Mutational analysis of a minibinder against a DUF3347 domain

The target is a DUF3347 domain-containing protein from Pseudobacteriovorax antillogorgiicola, and the sequence used may represent one domain of it. Its site combines a hydrophobic stretch near the N-terminus with a helical surface of aromatic, polar and charged side chains. All structures and binding effects described here come from computation rather than experiment.

Target sequence: MKSRVRIFFSSALLAYTTAFAQNDHDHDHYLKKQSSATSAKNADRINLDPETKKYLLAALEINENLHTSFFDYNAGKVEKYAGELSLSLSQIKDPKISRKLQYSLQKLNDIKAQNDRKINNMSYHSVSMTLIHLIHTYNLGNTYKGYTCPMVKMKWVQNSKKMSKVHNPYAPEMKHCGSQES

Starting binder sequence: QEEEEEEEKELKALAGMLEIMKELGYSLEEIKAYLREELDGSDEEIDAFLMIAFLPFGDEEQKYELFGTKSREEFLEKLKESIARVFRRLFER

Computed backbone of the complex, before any changes:
């Protein structure tokens, strides 16, 4: 990691000397209303074109299988469904959404059957944060909700219509630890 | 050359994830803790990475909320100091 960070800093020194991308000095140009307001507001979700909405809902359906694969932890199924979710999400063409997915696609590809479970848990948490952000930002209906457990401090998504009980994918000793936050 | 482009792409993707975490309501300290798990770096390197990650992608309001800077000039000066701290640590024993 030390060499990765040093390479990044070398690129940043070049970008700093040419920081023209930050030359917009107009304070009043800022977005009306508010990206700075908390994302916990669900009141004004953005509508999607039907094709993009269809792809996102299909991906969330695949995530139901990935979520379930953690219960009686099956490393082969975890890797399989992570790959299926990665492929499904990669089909989304909307550039605003595709940019938000880039890190999650990397983390889905990092999920391997041979990894220690804790590594796959952290990767799945990263993916889940992106999915929850999309659920909060876009009108995807009310089927899928975000969940968190204060003991593990990690997030996940459940189909709240099919699964009435909370099922924590990260902590088998606390599988009912969690609450819906969206 | 190609390795540098791929690594830069990966770090830009991570910067996008940090914006998502900010939108989800994570504090700066929680974001730093996440970065410590994702990157193997010193506190100075994590701080500098956060500022570099938001240089091309964050808006000025996000920069104010995360870094306390009120202008582009203040942000660039603080970034310069953060980078300088990283290089001072590299030369110390």
């Amino acid at each position: 990691m030390k060499s990765r960070v040093r390479i990044f800093f070398s690129s940043a020194l070049l970008a700093y000397t040419t920081a023209f991308a930050q030359n917009d000095h107009d304070h009043d140009h800022y977005l009306k209303k508010q990206s700075s307001a908390t994302s916990a507001k669900n009141a004004d979700r953005i509508n999607l074109d039907p094709e993009t909405k269809k792809y996102l809902l299909a991906a969330l359906e695949i995530n139901e299988n990935l979520h379930t694969s953690f219960f009686d932890y099956n490393a082969g199924k975890v890797e399989k469904y992570a790959g299926e979710l990665s492929l499904s999400l990669s089909q989304i063409k909307d550039p605003k959404i595709s940019r938000k997915l880039q890190y999650s696609l990397q983390k889905l590809n990092d999920i391997k059957a041979q990894n220690d479970r804790k590594i796959n848990n952290m990767s799945y948490h990263s993916v889940s944060m992106t999915l929850i952000h999309l659920i909060h930002t876009y009108n995807l209906g009310n089927t899928y909700k975000g969940y968190t457990c204060p003991m593990v401090k990690m997030k996940w998504v459940q189909n709240s219509k099919k699964m009435s009980k909370v099922h924590n994918p990260y902590a088998p000793e606390m599988k009912h630890c969690g609450s819906q936050e969206s | 050359q190609e390795e540098e482009e791929e690594e830069e792409k990966e770090l830009k993707a991570l910067a996008g994830m940090l914006e998502i975490m900010k939108e989800l309501g994570y504090s700066l300290e929680e974001i730093k803790a996440y970065l410590r798990e994702e990157l193997d770096g010193s506190d100075e390197e994590i701080d500098a990475f956060l500022m570099i990650a938001f240089l091309p992608f964050g808006d000025e309001e996000q920069k104010y909320e995360l870094f306390g800077t009120k202008s582009r000039e203040e942000f660039l000066e603080k970034l310069k100091e953060s980078i300088a701290r990283v290089f001072r640590r590299l030369f110390e024993r």

The binder has 93 residues and five helices. Helix 1 lies along target Tyr103, Met129 and His133, helix 2 contributes polar bonds, and helix 3 meets target Phe8 and Phe9. All mutations are in the binder, and each mutant is compared with the parent sequence, the best design up to that point.

The mutant combining Leu14 to Thr with Glu37 to Gln scores level with the parent sequence in predicted binding. In helix 1, the smaller, polar threonine nearly loses leucine's contact with target Tyr103. The pose shifts, Gln37 in helix 2 settles against target Met122, and binder Tyr34 gains a hydrogen bond to Tyr103, so gains may offset losses.

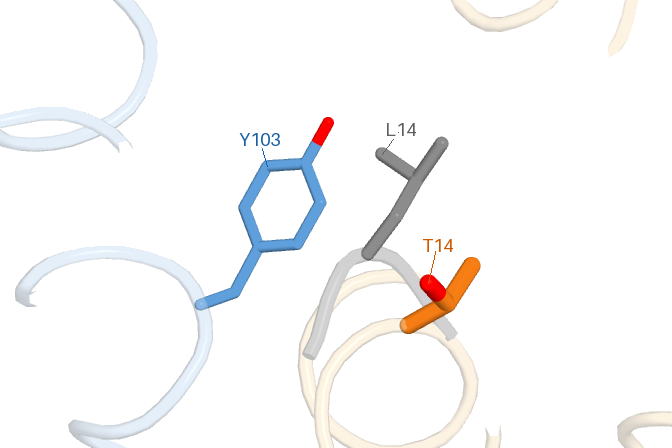
Leu14 to Thr beside target Tyr103, with the old side chain in gray, the new one in orange and target residues in blue. Only one of the repeated predictions is pictured each time, with dashes for its possible hydrogen bonds; some don't hold up in repeat predictions, and the text doesn't count them.

Glu37 to Met, Asp40 to Glu and Phe57 to Tyr together leave predicted binding about the same. Met37 rests against target Met122, and Tyr57 reaches from a loop to target His27, while Glu40 only grazes the target. Binder Glu10 loses target Gln106 as the pose moves.

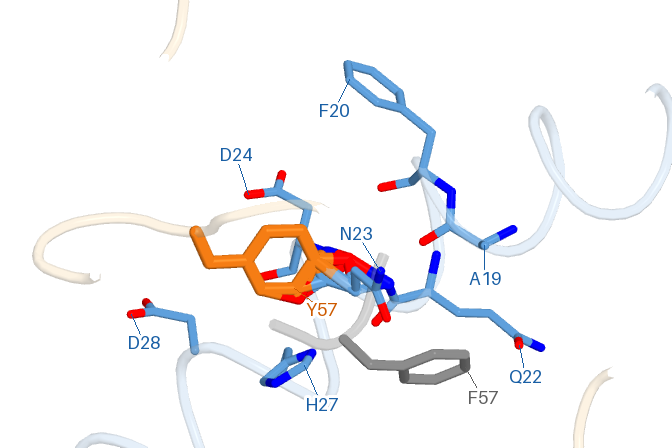
Phe57 to Tyr near target Phe20, Asp24 and His27, with the old binder laid onto the new pose.

Lys70 to Pro with Leu90 to Tyr makes no appreciable difference to the prediction. Loop position 70 has no lasting target contact in either form. In helix 5, tyrosine lies against target Val5 and Arg6, where leucine only brushed the arginine, but this added contact brings no evident benefit.

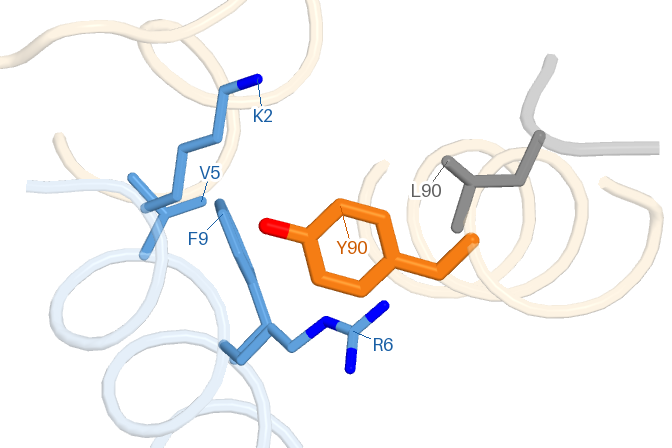
Leu90 to Tyr beside target Lys2, Val5, Arg6 and Phe9.

Pairing Asp40 to Glu with Asp59 to Thr also gives an equivalent predicted binder. Both loop positions are marginal here: Glu40 trades faint contact with target Met1 and Lys2 for faint contact with Val5, and Thr59 gives up a tenuous approach to target Leu31 and Ser35.

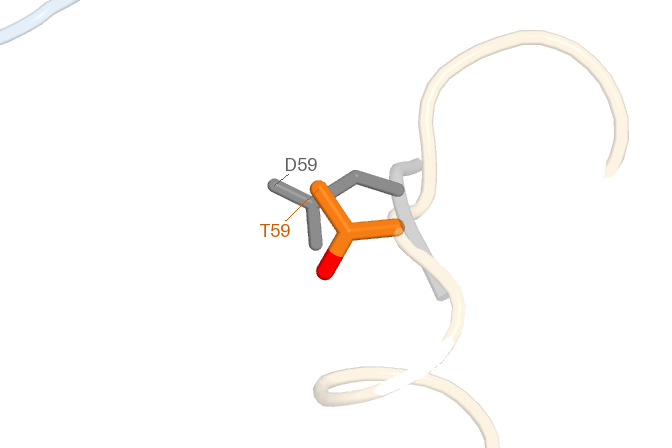
Asp59 to Thr, with the old binder laid onto the new pose and no target residue close enough to draw.

With Leu24 to Glu and Ile83 to Leu, the mutant comes out even in the prediction. Leu24, in helix 1, covers target Met129, Ile132 and His133. Glutamate abandons the two hydrophobic residues and hydrogen-bonds to target His133 and His136, while neighbouring binder Glu23 gains a salt bridge to target Lys100. Position 83 moves from target Leu13 to Tyr16. The polar gains plausibly repay the lost hydrophobic contact.

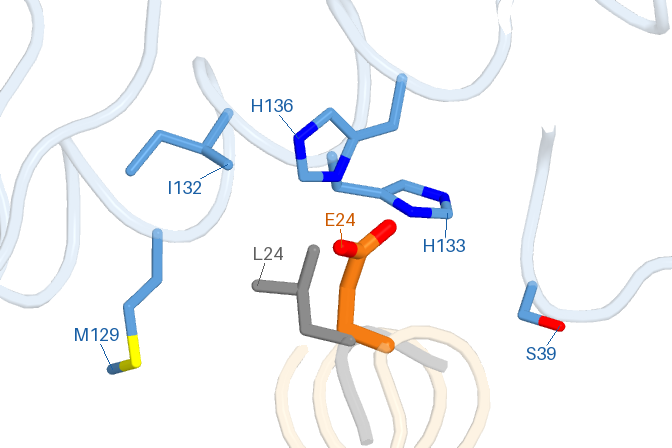
Leu24 to Glu among target Met129, Ile132, His133 and His136.

Glu23 to Arg and Lys63 to Gln are predicted to leave binding essentially unchanged. Arg23 keeps the contact with target His133 and adds a hydrogen bond to target Gln34, although binder Ile20 loses target Lys100. Position 63, in helix 4, stays clear of the interface. Either charge thus seems tolerable at position 23.

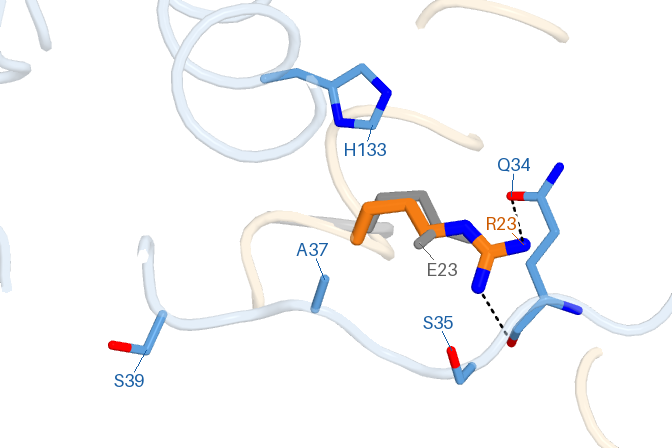
Glu23 to Arg near target Gln34 and His133.

Glu4 to Lys with Phe57 to His scores alongside the parent sequence. Neither position holds a steady target contact before or after, which fits the neutral result despite a shifted pose. The starting design therefore remains the parent sequence.

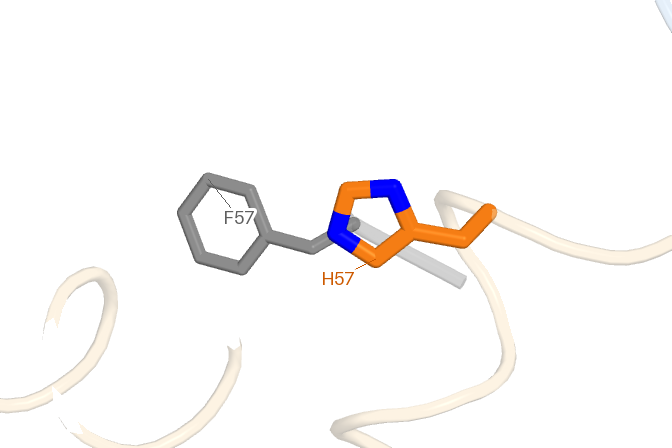
Phe57 to His, with no target residue close enough to draw.

Ile52 to Leu together with Phe57 to Tyr is predicted to improve binding. In helix 3, isoleucine sits against target Phe8, Phe9 and Ala12, whereas the differently branched leucine meets target Leu13 in a shifted pose. Tyr57 only skims target His27. The contacts do not readily explain the gain. Tyr57 already appeared in a neutral mutant, which hints at a role for Leu52, but neither is tested alone. Both mutations enter the parent sequence.

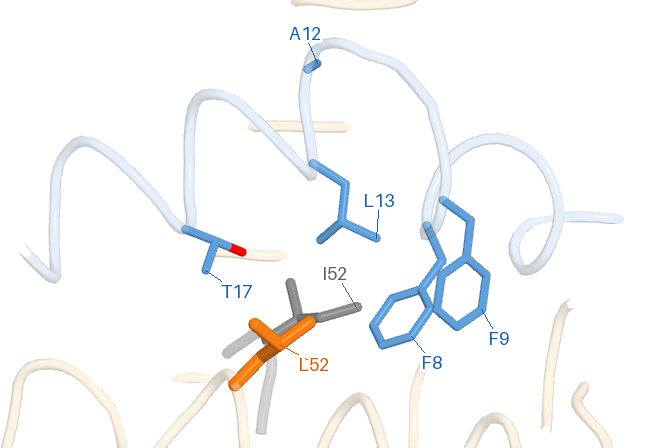
Ile52 to Leu near target Phe8, Phe9, Ala12 and Leu13.

Glu10 to Arg, Leu39 to Val and Asp40 to Glu yield a better predicted binder. Glu10 of helix 1 only brushes target Arg4 and Gln106, while arginine lies against Gln106 and forms a salt bridge with target Asp110, despite the like charge of nearby Lys107. In the loop after helix 2, position 39 moves from target Arg4 to Val5. Position 40 leaves target Met1 for Lys2 and Arg4, and its backbone hydrogen-bonds to those of target Ser3 and Val5. In the new pose, binder Glu7 also touches Ser3 and holds Arg4 through a salt bridge and a hydrogen bond to its backbone.

The gain may reflect this firmer hold on the target's N-terminus as well as the new charge pair at Asp110. Glu40 appeared in neutral mutants earlier, and backbone bonds need no particular side chain, so credit belongs to the set. All three mutations are carried forward.

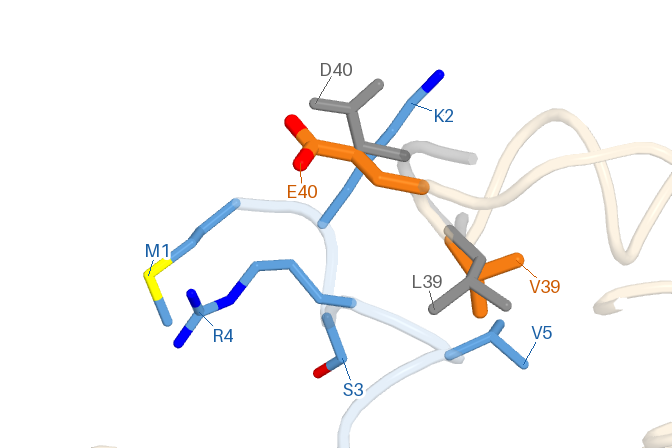
Asp40 to Glu and Leu39 to Val beside target Met1, Lys2, Ser3, Arg4 and Val5.

The combination of Glu4 to Arg, Phe49 to Leu and Ile83 to Leu scores below the new parent sequence. Phe49, in helix 3, lies against target Val5 and Phe8, but the smaller leucine meets only Phe9. Arg4 of the binder reaches target Leu14, and Leu83 skims target Leu13. The pose shifts and binder Glu7 loses its hold on target Ser3 and Arg4, a possible source of the decline.

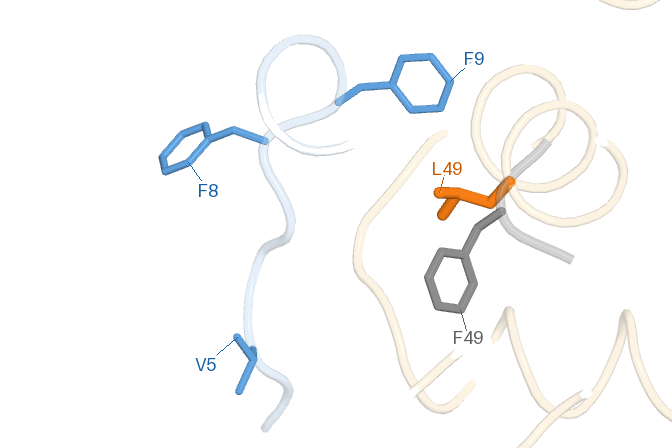
Phe49 to Leu beside target Val5, Phe8 and Phe9.

Glu4 to Arg, Leu24 to Glu and Asp59 to Thr are together predicted to diminish binding. Glu24 again exchanges hydrophobic contact for hydrogen bonds to target His133 and His136, and Thr59 remains peripheral. Position 4 moves from the fringe of target Arg4 and Ile7 onto Phe8, and the Glu7 bonds disappear. Charge repulsion between the new arginine and target Arg4 could contribute.

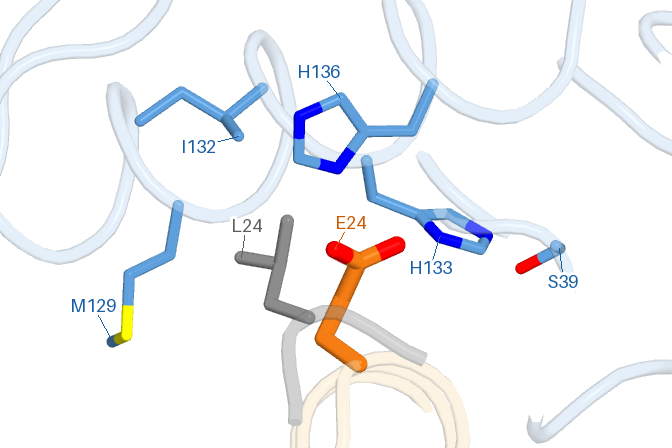
Leu24 to Glu near target Met129, Ile132, His133 and His136.

A mutant carrying Ile20 to Val, Leu24 to Glu and Leu79 to Phe comes out behind in the prediction. The shorter valine in helix 1 retains target Lys100 and His133 but no longer reaches Thr130. Glu24 gains the histidine bonds at the expense of target Met129 and Ile132, while position 79 stays off the interface. Binder Glu7 again releases target Arg4.

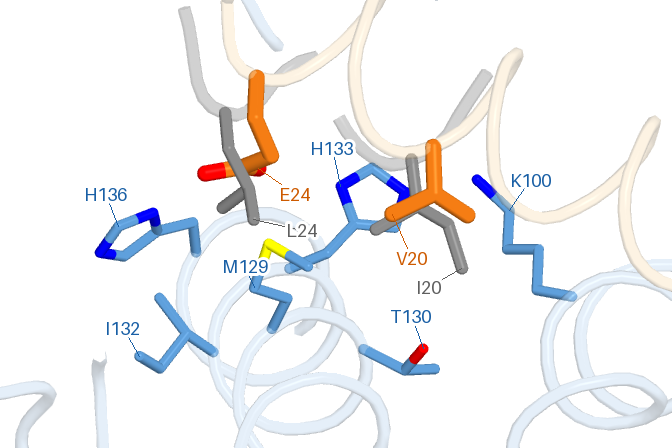
Leu24 to Glu and Ile20 to Val among target Lys100, Met129, Thr130, Ile132, His133 and His136.

Leu55 to Asn with Glu60 to Trp is predicted to impair binding. Neither original residue has a steady target contact. Asn55, in helix 3, grazes target Phe20, and Trp60, in helix 4, rests against and hydrogen-bonds to target Asp24. These peripheral gains apparently fail to make up for a shifted pose that lacks the Glu7 bonds.

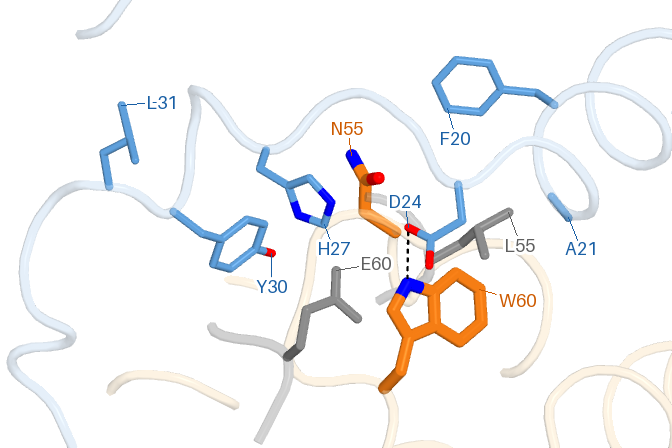
Leu55 to Asn and Glu60 to Trp near target Phe20, Asp24 and His27.

Glu4 to Arg with Phe49 to Leu, this time without a mutation at position 83, gives a poorer predicted binder. Leu49 holds no steady contact in place of target Val5 and Phe8, the new arginine meets Phe8, and the Glu7 bonds are lost. The earlier decline therefore does not require Leu83, although positions 4 and 49 remain unseparated.

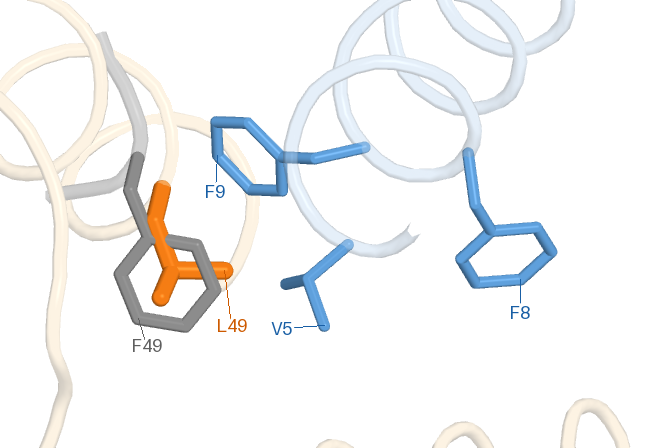
Phe49 to Leu near target Val5, Phe8 and Phe9.

Combining Leu14 to Val, Tyr34 to Phe and Ala48 to Arg also scores below the parent sequence. Val14 keeps target Tyr103, and Arg48 keeps target Phe9. Lacking the hydroxyl, Phe34 in helix 2 cannot hydrogen-bond to target Ser126, and it leaves Met129 for Tyr103. That loss is a plausible cause, but Glu7 also lets go of target Arg4.

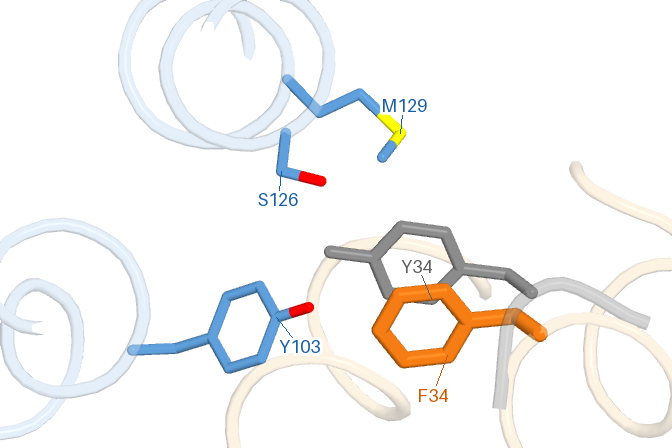
Tyr34 to Phe beside target Tyr103, Ser126 and Met129.

Ile20 to Val and Leu24 to Glu, as a pair, are predicted to diminish binding, so the earlier decline does not require Phe79. Contacts with target Thr130, Met129 and Ile132 vanish, as do the Glu7 bonds, while the histidine hydrogen bonds return. Since Glu24 was tolerated in a mutant of the starting design, any cost it carries probably depends on context.

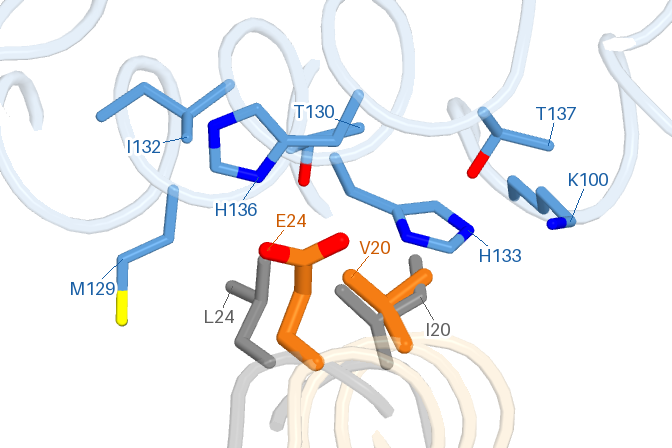
Leu24 to Glu and Ile20 to Val near target Lys100, Met129, Thr130, Ile132, His133 and His136.

The mutant with Ile20 to Val and Phe49 to Leu comes out behind in the prediction. Val20 misses target Thr130, and Leu49 trades target Val5 and Phe8 for slight contact with Ile7 and Phe9. Binder Glu19 gains a salt bridge to target Arg99, but Glu7 loses its own. That such different mutants share this loss suggests that the N-terminal arrangement is easily disturbed.

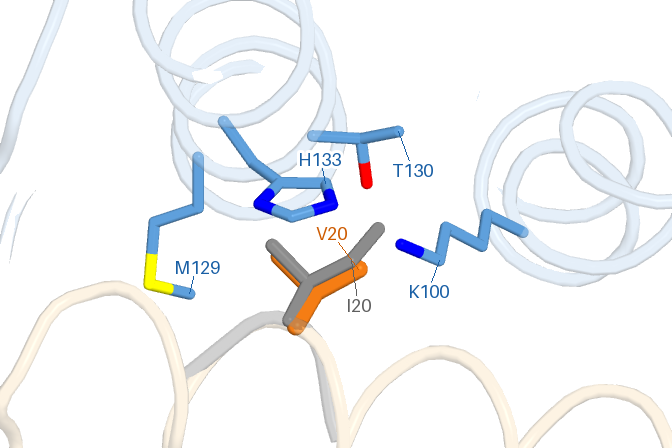
Ile20 to Val among target Lys100, Met129, Thr130 and His133.

Phe54 to Leu with Pro56 to Ala is predicted to impair binding. Neither position, at the end of helix 3 and in the following loop, steadily touches the target in either form. Yet binder Leu24 loses target Ile132, and binder Glu38 no longer rests against target Tyr103. The effect is presumably indirect, perhaps through looser internal packing or a more flexible loop.

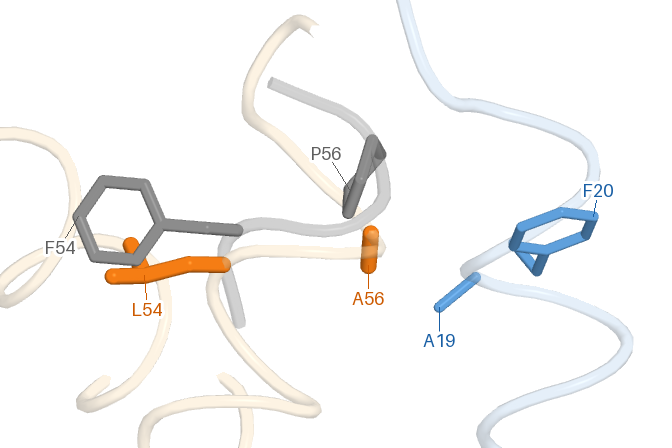
Pro56 to Ala and Phe54 to Leu near target Ala19 and Phe20.

The best design overall carries Glu10 to Arg, Leu39 to Val, Asp40 to Glu, Ile52 to Leu and Phe57 to Tyr. It scores far above the starting design in predicted binding, and its interface is modelled with confidence.

Final binder sequence: QEEEEEEEKRLKALAGMLEIMKELGYSLEEIKAYLREEVEGSDEEIDAFLMLAFLPYGDEEQKYELFGTKSREEFLEKLKESIARVFRRLFER

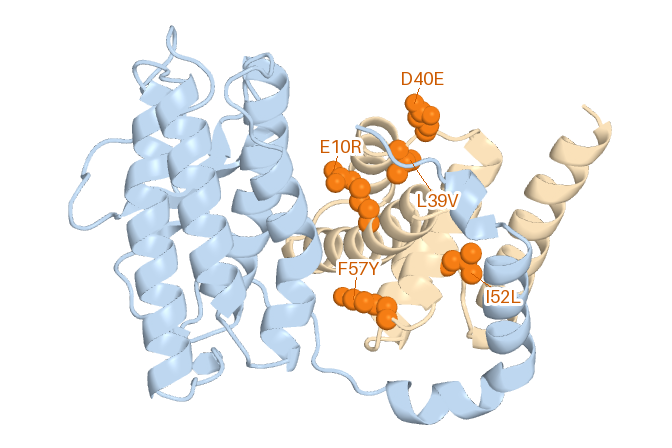
The final complex, with the target in pale blue, the binder in pale orange and side chains that differ from the start as orange spheres.

The predictions favor a binder that holds both the target's helical surface and its N-terminus. On the helical surface, hydrophobic binder residues Leu14, Met17, Ile20, Met21 and Leu24 cover target Tyr103, Met129, Thr130, Ile132 and His133. Binder Tyr34 supplies a hydroxyl for target Ser126, acidic Glu38 pairs with target Lys107, and basic Arg10 pairs with target Asp110. At the N-terminus, the favored arrangement has acidic binder Glu7 on target Arg4 and the backbone of position 40 bonded to target Ser3 and Val5. Nonpolar binder residues Leu11, Val39, Phe49 and Leu52 surround target Val5, Phe8 and Phe9, with Leu52 back against both rings in the final model.

With the caveat that the mutations were tested in groups, the predictions argue against smaller side chains at binder positions 20 and 49, arginine at 4, loss of the hydroxyl at 34, glutamate at 24 in the improved design, and replacing Phe54 and Pro56 together. They give little reward for extra peripheral contacts, particularly when the hold on target Arg4 is lost.